# Tuning a nanobody against a Roseateles methyltransferase

The starting design is a nanobody that meets its target, a SAM-dependent methyltransferase from Roseateles, mainly through its three CDR loops.

Target sequence: MTAPPPDHTDRTDQDPPRTEAGSPQIDEPPSAVWDRRYAAHPLSRQEAWLSGWQHRLPGVRRALDIGCGDGWETAALLELGVDVTGIDISAEALARCRRQSPRARHLLADVRTMPMLRDGEFDLAVAQLSLHYFDREDTRRALCEIARVLAPDGKLIGCVNAEDDWHYGAPDDASSWALTPVDGVAKQFFTRAKLEEVLSACFEIEHLDKRTLSRYGKPKSVWEFFCRRKRDHGEADPLPSPAIGP

Starting nanobody: QVQLVESGGGLVQAGGSLTLSCVASGRTSGIARSGWFRQAPGKEREFVAAIAWLNGRTNYADSVKGRFTISRDDAKNTVYLQMNSLKPEETAVYYCAARMLYIGGGRLGYDIYWGQGTQVTVSS

Predicted starting complex, target first:
Amino acid sequence: MTAPPPDHTDRTDQDPPRTEAGSPQIDEPPSAVWDRRYAAHPLSRQEAWLSGWQHRLPGVRRALDIGCGDGWETAALLELGVDVTGIDISAEALARCRRQSPRARHLLADVRTMPMLRDGEFDLAVAQLSLHYFDREDTRRALCEIARVLAPDGKLIGCVNAEDDWHYGAPDDASSWALTPVDGVAKQFFTRAKLEEVLSACFEIEHLDKRTLSRYGKPKSVWEFFCRRKRDHGEADPLPSPAIGP
Amino acid sequence: QVQLVESGGGLVQAGGSLTLSCVASGRTSGIARSGWFRQAPGKEREFVAAIAWLNGRTNYADSVKGRFTISRDDAKNTVYLQMNSLKPEETAVYYCAARMLYIGGGRLGYDIYWGQGTQVTVSS
């Protein structure tokens, strides 16, 4: 089973300009041109999705962008000063991400098994709309593999399809782990219970809220999550005093 | 949305030192990077130094490496540029800048906010 690409987004690819020093310069995107375009088309601007998480990510230096797609999250992380590795199962998606964010490392990989990545290599993993393509066991495999490549106390942030994502193919009943075909792609839709079950095996869930994303043509319902990797070698607290029993 | 106010410019002799400050106010939580640019008379604005807000990673133009240091005080929303061993050719207006990420019209973009600039004059 292969992971399909993330859900469609209305984002379009436009590489930020870069300067000669190899350092990101503060570019002058044509904000006046951008503002004129938005005034003629009265759509509001929004902060990038990742900007809402910055307060929870102090000191992050190495990130894995899972299902990096067109590279929007990769580009945002690079702009925040983070060293980024992007993975996707689609070579075409990686080519687009590489054009957008040539400074990142790009790997063709399946999140369910990433032997080219070392244990504890990253302090952040980002999974924006990229983990809802699997049955129960493969979802658990993917999350355990993500936990493996995260440092102790490393963080996972992302979102997945919610059970009421009806405009985008959610079935009448998402309580089972059956995959639902949506336009030829098998997709998972998560109840809170299903999502808590698979995340809790390797992660402490610090934030789990349902959100409606309005930047898609129709409203899209997702679970947003922020998690911290558990210490997983039976030594979350390596104490030598087992004399206590409940 | 974000306002940037520079201070610390002035006249200094060649070989001397000067510290510039830039205080950010307004919606500062979305700033990805802050930095300094400079513009000498008749020349284009050029990059000097930048610092990432998330992790403090710094970048410098080759011409200032080893002599200039950018730093940030998170509690004060202030970015500093310590300039040592100044040269007369570094006479310029120095501008503070901040880049904010946004999404609009289905695109990731950047807003750039600029300060008014502060004059640095290095006499020979």

Numbering runs sequentially along each chain rather than following an antibody scheme. CDR1 reaches target Gln54, Leu78 and Glu79, while CDR2 lies along target Gly59 to Arg61 and Leu80 to Asp83. CDR3 forms salt bridges with target Glu79 and Arg45 and rests against Trp72, Ala75 and Ile26.

All structures and binding outcomes here come from computer prediction, not measurement. Each round is compared with the incumbent, the best design so far.

## Round 1: I103V+G106Y

Computed against the starting design, I103V+G106Y is strongly negative for binding. In CDR3, Ile103 only grazes target Arg45 to Trp49, and Gly106 grazes Trp72. The variant has no reliable pose to inspect. Replacing glycine with tyrosine could crowd or stiffen the loop, but that is conjecture.

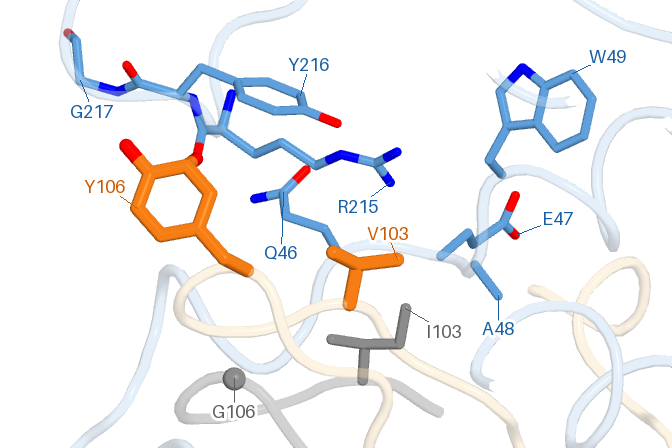
I103V+G106Y near target Gln46 to Trp49, with old side chains in gray, new ones in orange and target residues in blue. The close-ups each come from a single predicted structure, whose polar contacts are dashed; the description keeps to bonds found in a majority of the models.

## Round 2: R99H+D111Y

Predicted affinity after R99H+D111Y is reduced. In CDR3, Arg99 pairs with target Glu79, and Asp111 with target Arg45. Histidine is shorter and mostly neutral, and tyrosine is uncharged, so lost salt bridges are the likely cost. The new pose is too uncertain to confirm this, and the starting design stays.

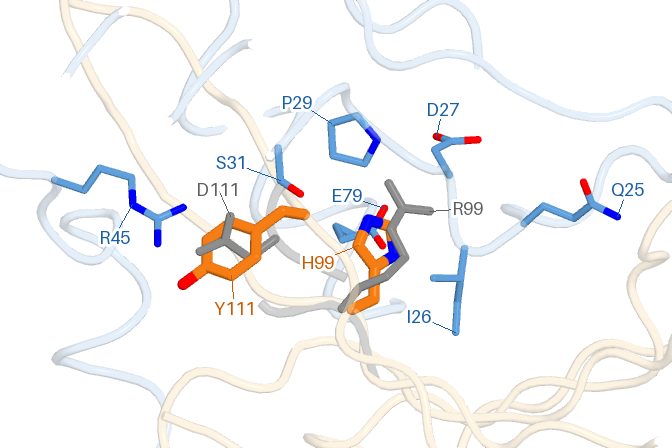
R99H+D111Y laid onto the earlier pose, with target Arg45 and Glu79.

## Round 3: I103T+I112D

Taken as a pair, I103T+I112D appears to favor binding strongly in the prediction. Thr103 makes a backbone-to-backbone hydrogen bond with target Gln46 and packs against Ala48, where isoleucine hardly made contact. Position 112, also in CDR3, trades packing on target Ile26 for packing and a hydrogen bond with Trp34, whose indole NH would suit a carboxylate.

The pose shifts, and binder Arg99 gains a hydrogen bond to that tryptophan's backbone. The credit cannot be split, and both substitutions carry forward.

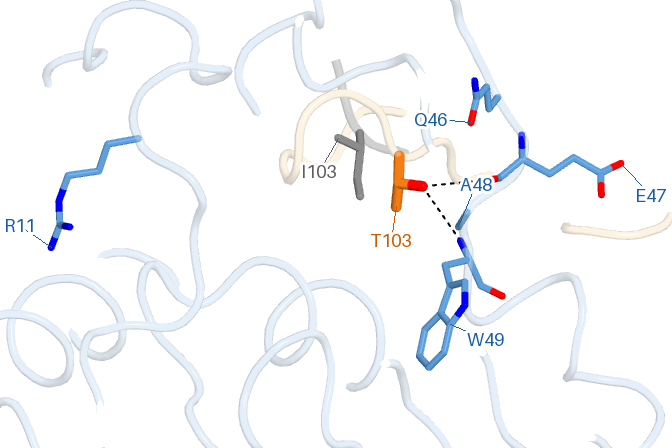
I103T beside target Gln46, Glu47 and Ala48.

## Round 4: G30N+L108R

Against the new incumbent, G30N+L108R is computed to be much worse for binding. Asn30 in CDR1 hydrogen-bonds to target Glu47, where glycine offered little, but binder Ser29 loses its bond to the same residue as the pose moves.

Leu108 in CDR3 had covered target Tyr38, Trp72, Ala75 and Ala76. Of these, arginine keeps only Trp72, and it brings its charge near target Arg215. That patch probably prefers a nonpolar partner.

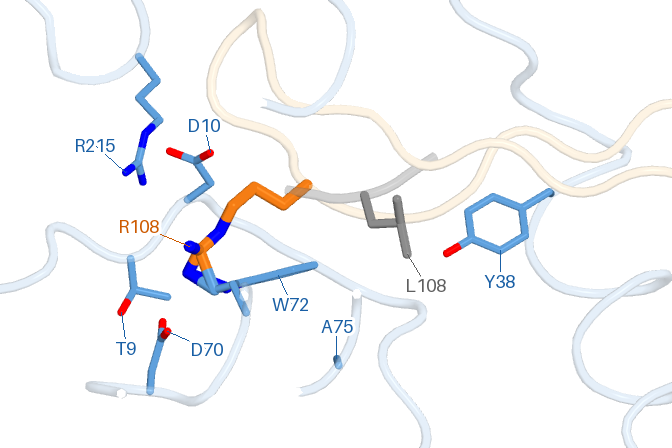
L108R among target Tyr38, Trp72, Ala75 and Arg215.

## Round 5: N55T+A98P

Modelled affinity falls sharply after N55T+A98P. Asn55 in CDR2 hydrogen-bonds with target Val60, Arg61 and Gly81. The shorter threonine bonds to the backbone of Leu80 and Gly81 but lets go of the Gly59 to Arg61 loop.

Proline at 98 loses alanine's faint contact with target Trp34 and may distort the base of CDR3. In the shifted pose, binder Arg33 and Phe37 also leave Trp34.

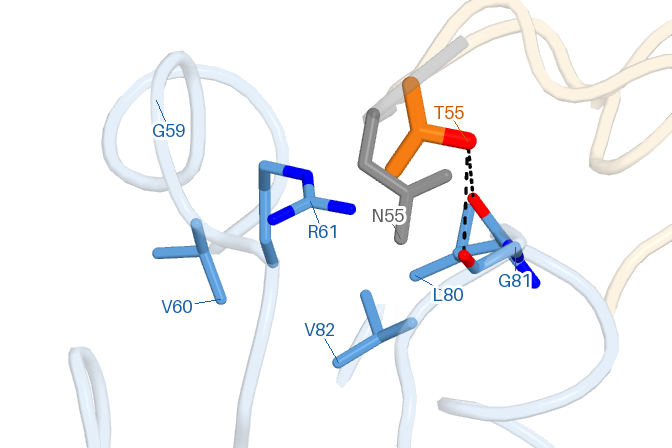
N55T between target Gly59 to Arg61 and Leu80 to Val82.

## Round 6: G30S+A52Y+L54I

Together, G30S+A52Y+L54I is predicted to favor binding. In CDR2, Tyr52 lies against target Glu79, Leu80 and Gly81, a surface alanine scarcely reached. Ile54 packs less widely than leucine but keeps target Leu57 and the backbone bond to Gly59. Ser30, like glycine, only brushes the target.

The added ring is the most plausible source of the gain, though it is not tested alone. All three substitutions join the incumbent.

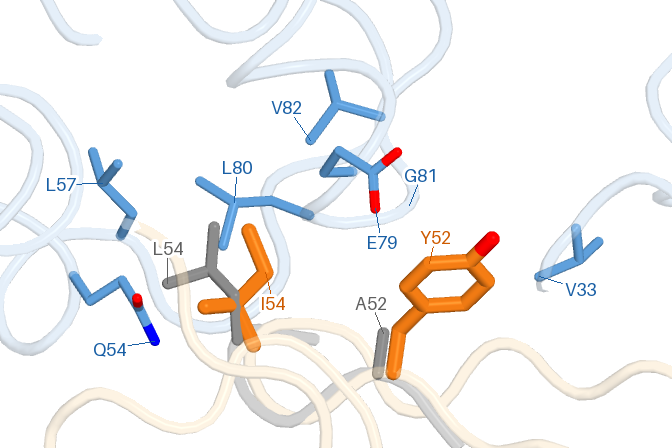
L54I and A52Y near target Leu57, Glu79, Leu80 and Gly81.

## Round 7: L101F+D112G

The computed effect of L101F+D112G on binding is strongly negative. Leu101 in CDR3 sits against target Ala76, Glu79 and Leu80. Phenylalanine gives up Glu79 and extends to Leu50, Ser51 and Gln54, while glycine at 112 loses the hydrogen bond to target Trp34.

The pose moves, and binder Tyr102 leaves target Arg45. The larger ring may displace the loop, the missing aspartate may loosen it, or both.

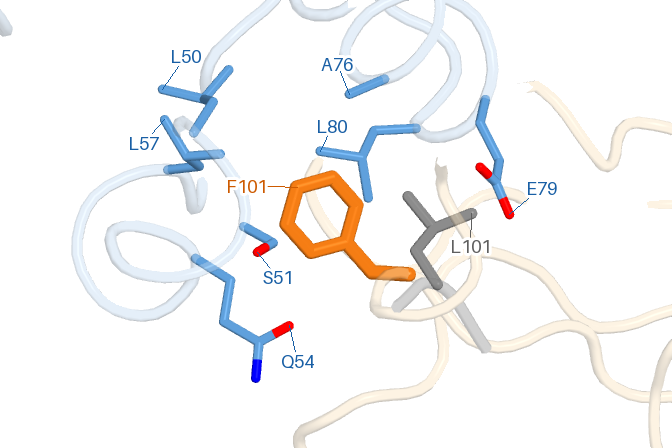
L101F near target Leu50, Gln54 and Leu80, with the old binder laid onto the new pose.

## Round 8: I31L+N59S

Predicted affinity is lower after I31L+N59S. Position 31 in CDR1 keeps its backbone hydrogen bond to target Gln54, and position 59 in CDR2 has no persistent target contact before or after. The pose shifts, but these contacts do not explain the loss.

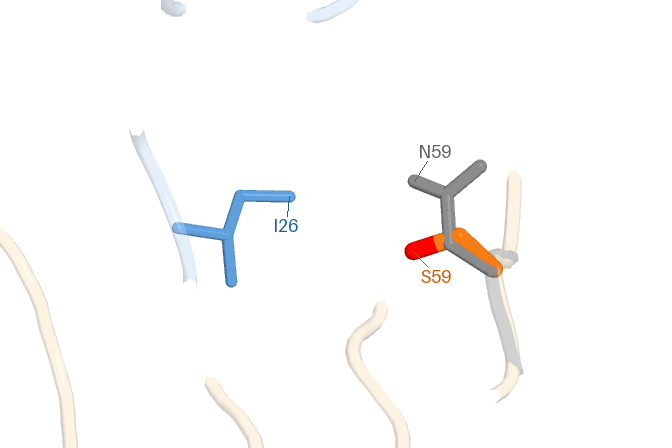
N59S and target Ile26, with the old binder laid onto the new pose.

## Round 9: R33A+Y52A

As modelled, R33A+Y52A appears to disfavor binding heavily. Alanine at 33 in CDR1 still touches target Trp34 but cannot replace arginine's salt bridge to Glu79. Alanine at 52 gives up the ring's packing on target Glu79 to Gly81. Both substitutions withdraw support from the same stretch, which probably explains the shifted pose and the drop.

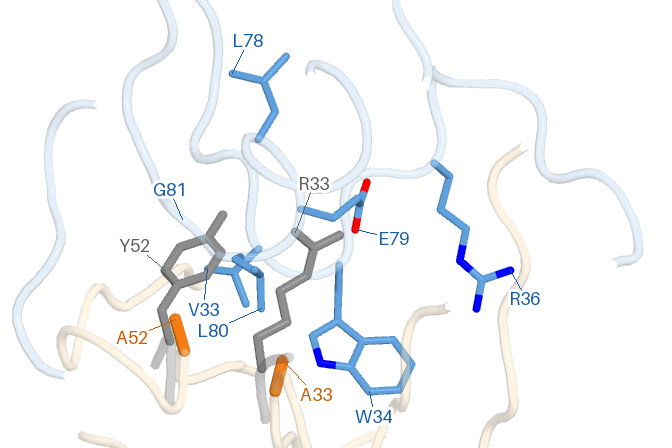
Y52A and R33A facing target Trp34 and Glu79 to Gly81.

## Round 10: R33K+A50L

Compared with the incumbent, R33K+A50L is computed to be positive for binding. Lysine preserves the salt bridge to target Glu79 and the packing on Trp34, and adds a hydrogen bond to the backbone of target Val33.

Leu50 in CDR2 packs against Val33 and Trp34, which alanine largely left uncovered. Keeping the charge while burying more nonpolar surface is a reasonable explanation. The pose adjusts, and both substitutions are kept.

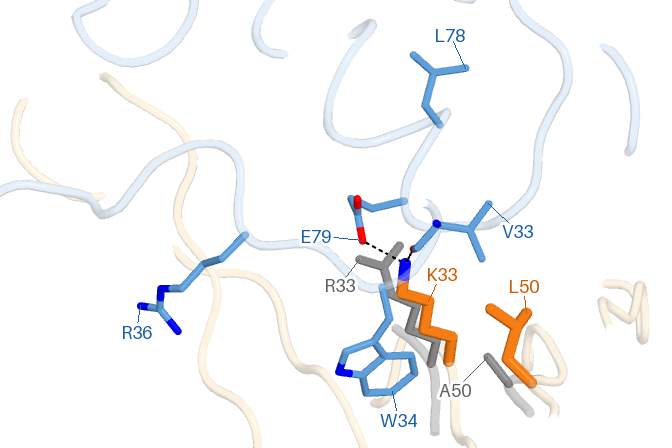
R33K and A50L around target Val33, Trp34 and Glu79.

## Round 11: L50M+Y52L

Expected affinity is greatly reduced after L50M+Y52L. Leu50 had covered target Val33 and Trp34, and Tyr52 the stretch from Glu79 to Gly81. No trustworthy pose emerges for the variant. Both replacements are hydrophobic, so the result hints that shape matters at one or both sites.

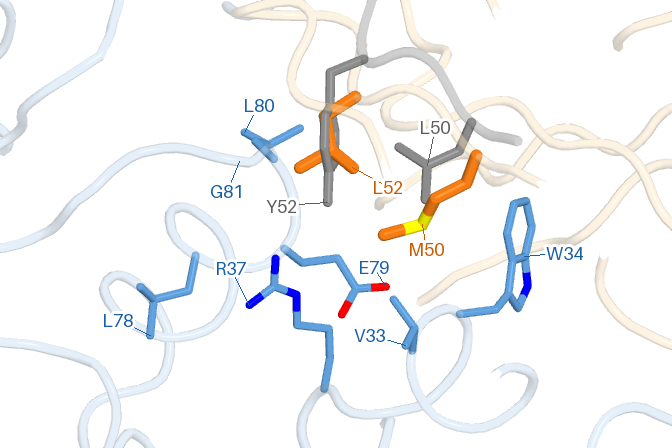
Y52L and L50M near target Val33, Trp34 and Leu80.

## Round 12: A97S+R107Y

Taken together, A97S+R107Y appears binding-neutral in the prediction. Both CDR3 positions keep their partners, target Trp34 for 97 and Trp72 for 107. Binder Tyr102 gains a hydrogen bond to the backbone of target His41, while Arg99 loses its bond to Trp34. These changes may cancel, and the incumbent stays.

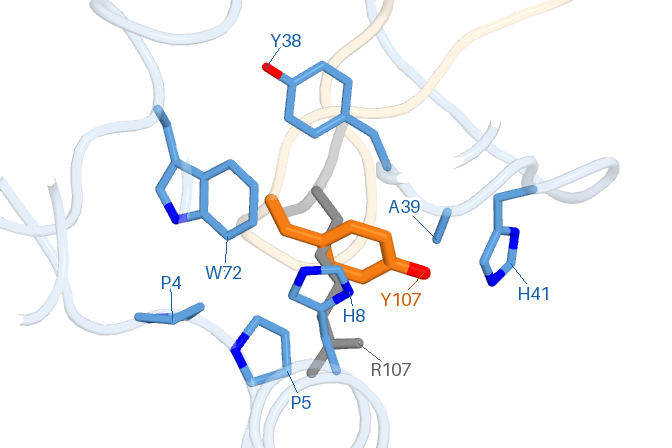
R107Y near target Tyr38, His41 and Trp72.

## Round 13: G35L+Y52H

Relative to the incumbent, G35L+Y52H is computed to be negative for binding. Histidine at 52 retains target Leu80 and Gly81 but no longer reaches Glu79. Leucine at 35 in CDR1 makes no lasting target contact, whereas glycine lay just beside Trp34.

Binder Lys33 and Phe37 both lose Trp34 as the pose shifts, suggesting that a side chain at 35 takes up room the tryptophan needs.

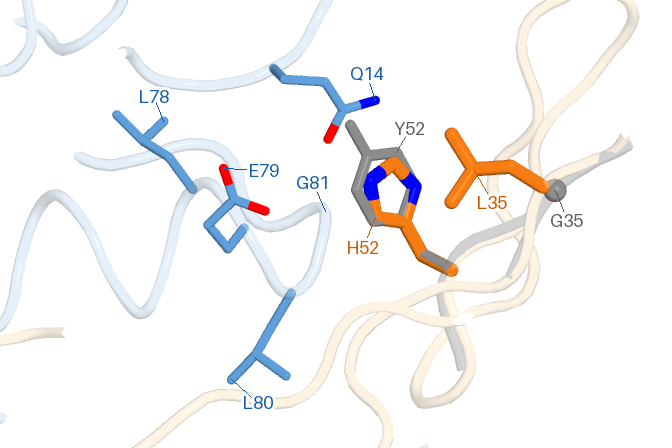
Y52H and G35L with target Glu79 to Gly81, the old binder laid onto the new pose.

## Round 14: G35S+L101I+D112Y

Predicted affinity drops steeply after G35S+L101I+D112Y. Ile101 keeps target Ala76 and Glu79 and adds Leu80. Neither Ser35 nor Tyr112 settles against the target, so aspartate's hydrogen bond and packing with Trp34 disappear.

The pose moves, and binder Lys33 and Phe37 again lose Trp34. Disruption around that tryptophan is the likeliest cause, though 35 and 112 cannot be separated here.

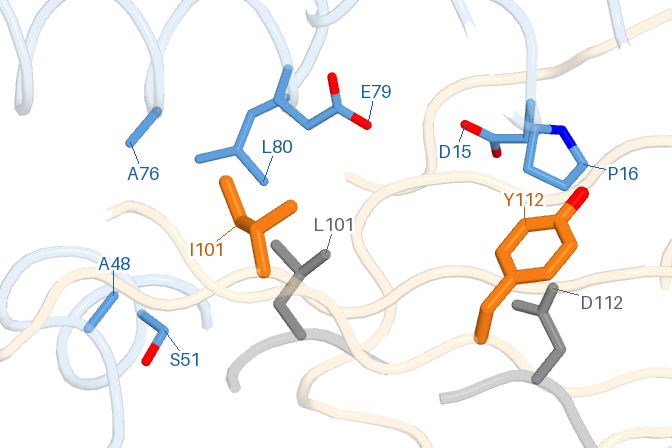
L101I and D112Y, with target Ala76, Glu79 and Leu80.

## Round 15: A32L+N59W

The pair A32L+N59W is predicted to disfavor binding strongly. Leu32 in CDR1 packs on target Glu79 and Leu80, which alanine only skimmed. Trp59 keeps asparagine's contact with target Val33 and spreads over Ile26 to Glu28 and Pro30.

The pose shifts, and binder Arg57 loses a bond to the backbone of target Arg61. The extra bulk may force a poorer fit, but the contacts alone do not explain so large a loss.

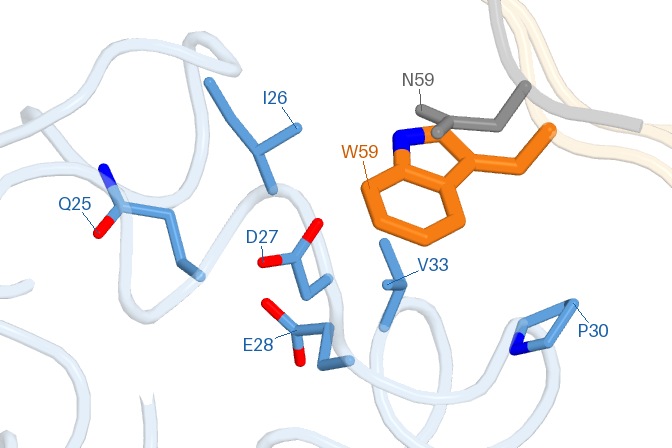
N59W beside target Ile26 to Glu28, Pro30 and Val33.

## The final design

The overall best comes from round 10 and carries G30S+R33K+A50L+A52Y+L54I+I103T+I112D. It has a confidently modelled interface and is predicted to bind far better than the starting design.

Final nanobody: QVQLVESGGGLVQAGGSLTLSCVASGRTSSIAKSGWFRQAPGKEREFVALIYWINGRTNYADSVKGRFTISRDDAKNTVYLQMNSLKPEETAVYYCAARMLYTGGGRLGYDDYWGQGTQVTVSS

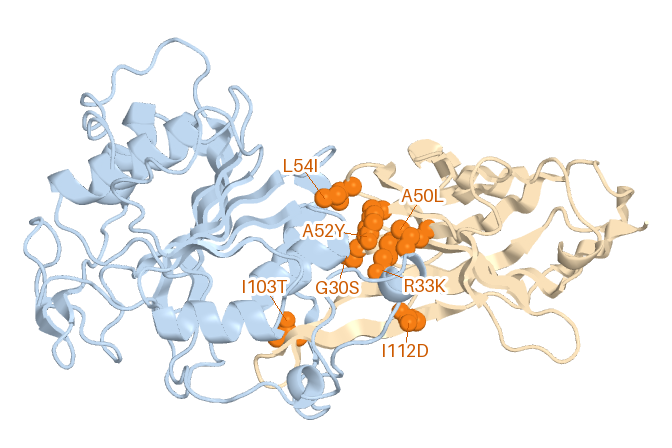
The whole final complex, with the target in pale blue, the binder in pale orange and side chains that differ from the start as orange spheres.

## What this target wants

The predictions favor enclosing target Trp34 with binder Lys33, Phe37, Leu50, Arg99 and Asp112, while leaving glycine at 35. They also favor complementary charges: Lys33 and Arg99 for target Glu79, Asp111 for Arg45, and Arg57 for Asp83.

Elsewhere, the preferred binder has tyrosine at 52 over target Glu79 to Gly81, asparagine at 55 bonding to the neighboring loops, and leucine at 108 on the Trp72 patch. Thr103 adds a backbone link to target Gln46.

Variants that remove salt bridges, replace Asp112 or Tyr52, put charge at 108, or add bulk at 32, 35, 59 or 101 all fare worse in the predictions. Because substitutions were always combined, these preferences are inferences rather than isolated effects.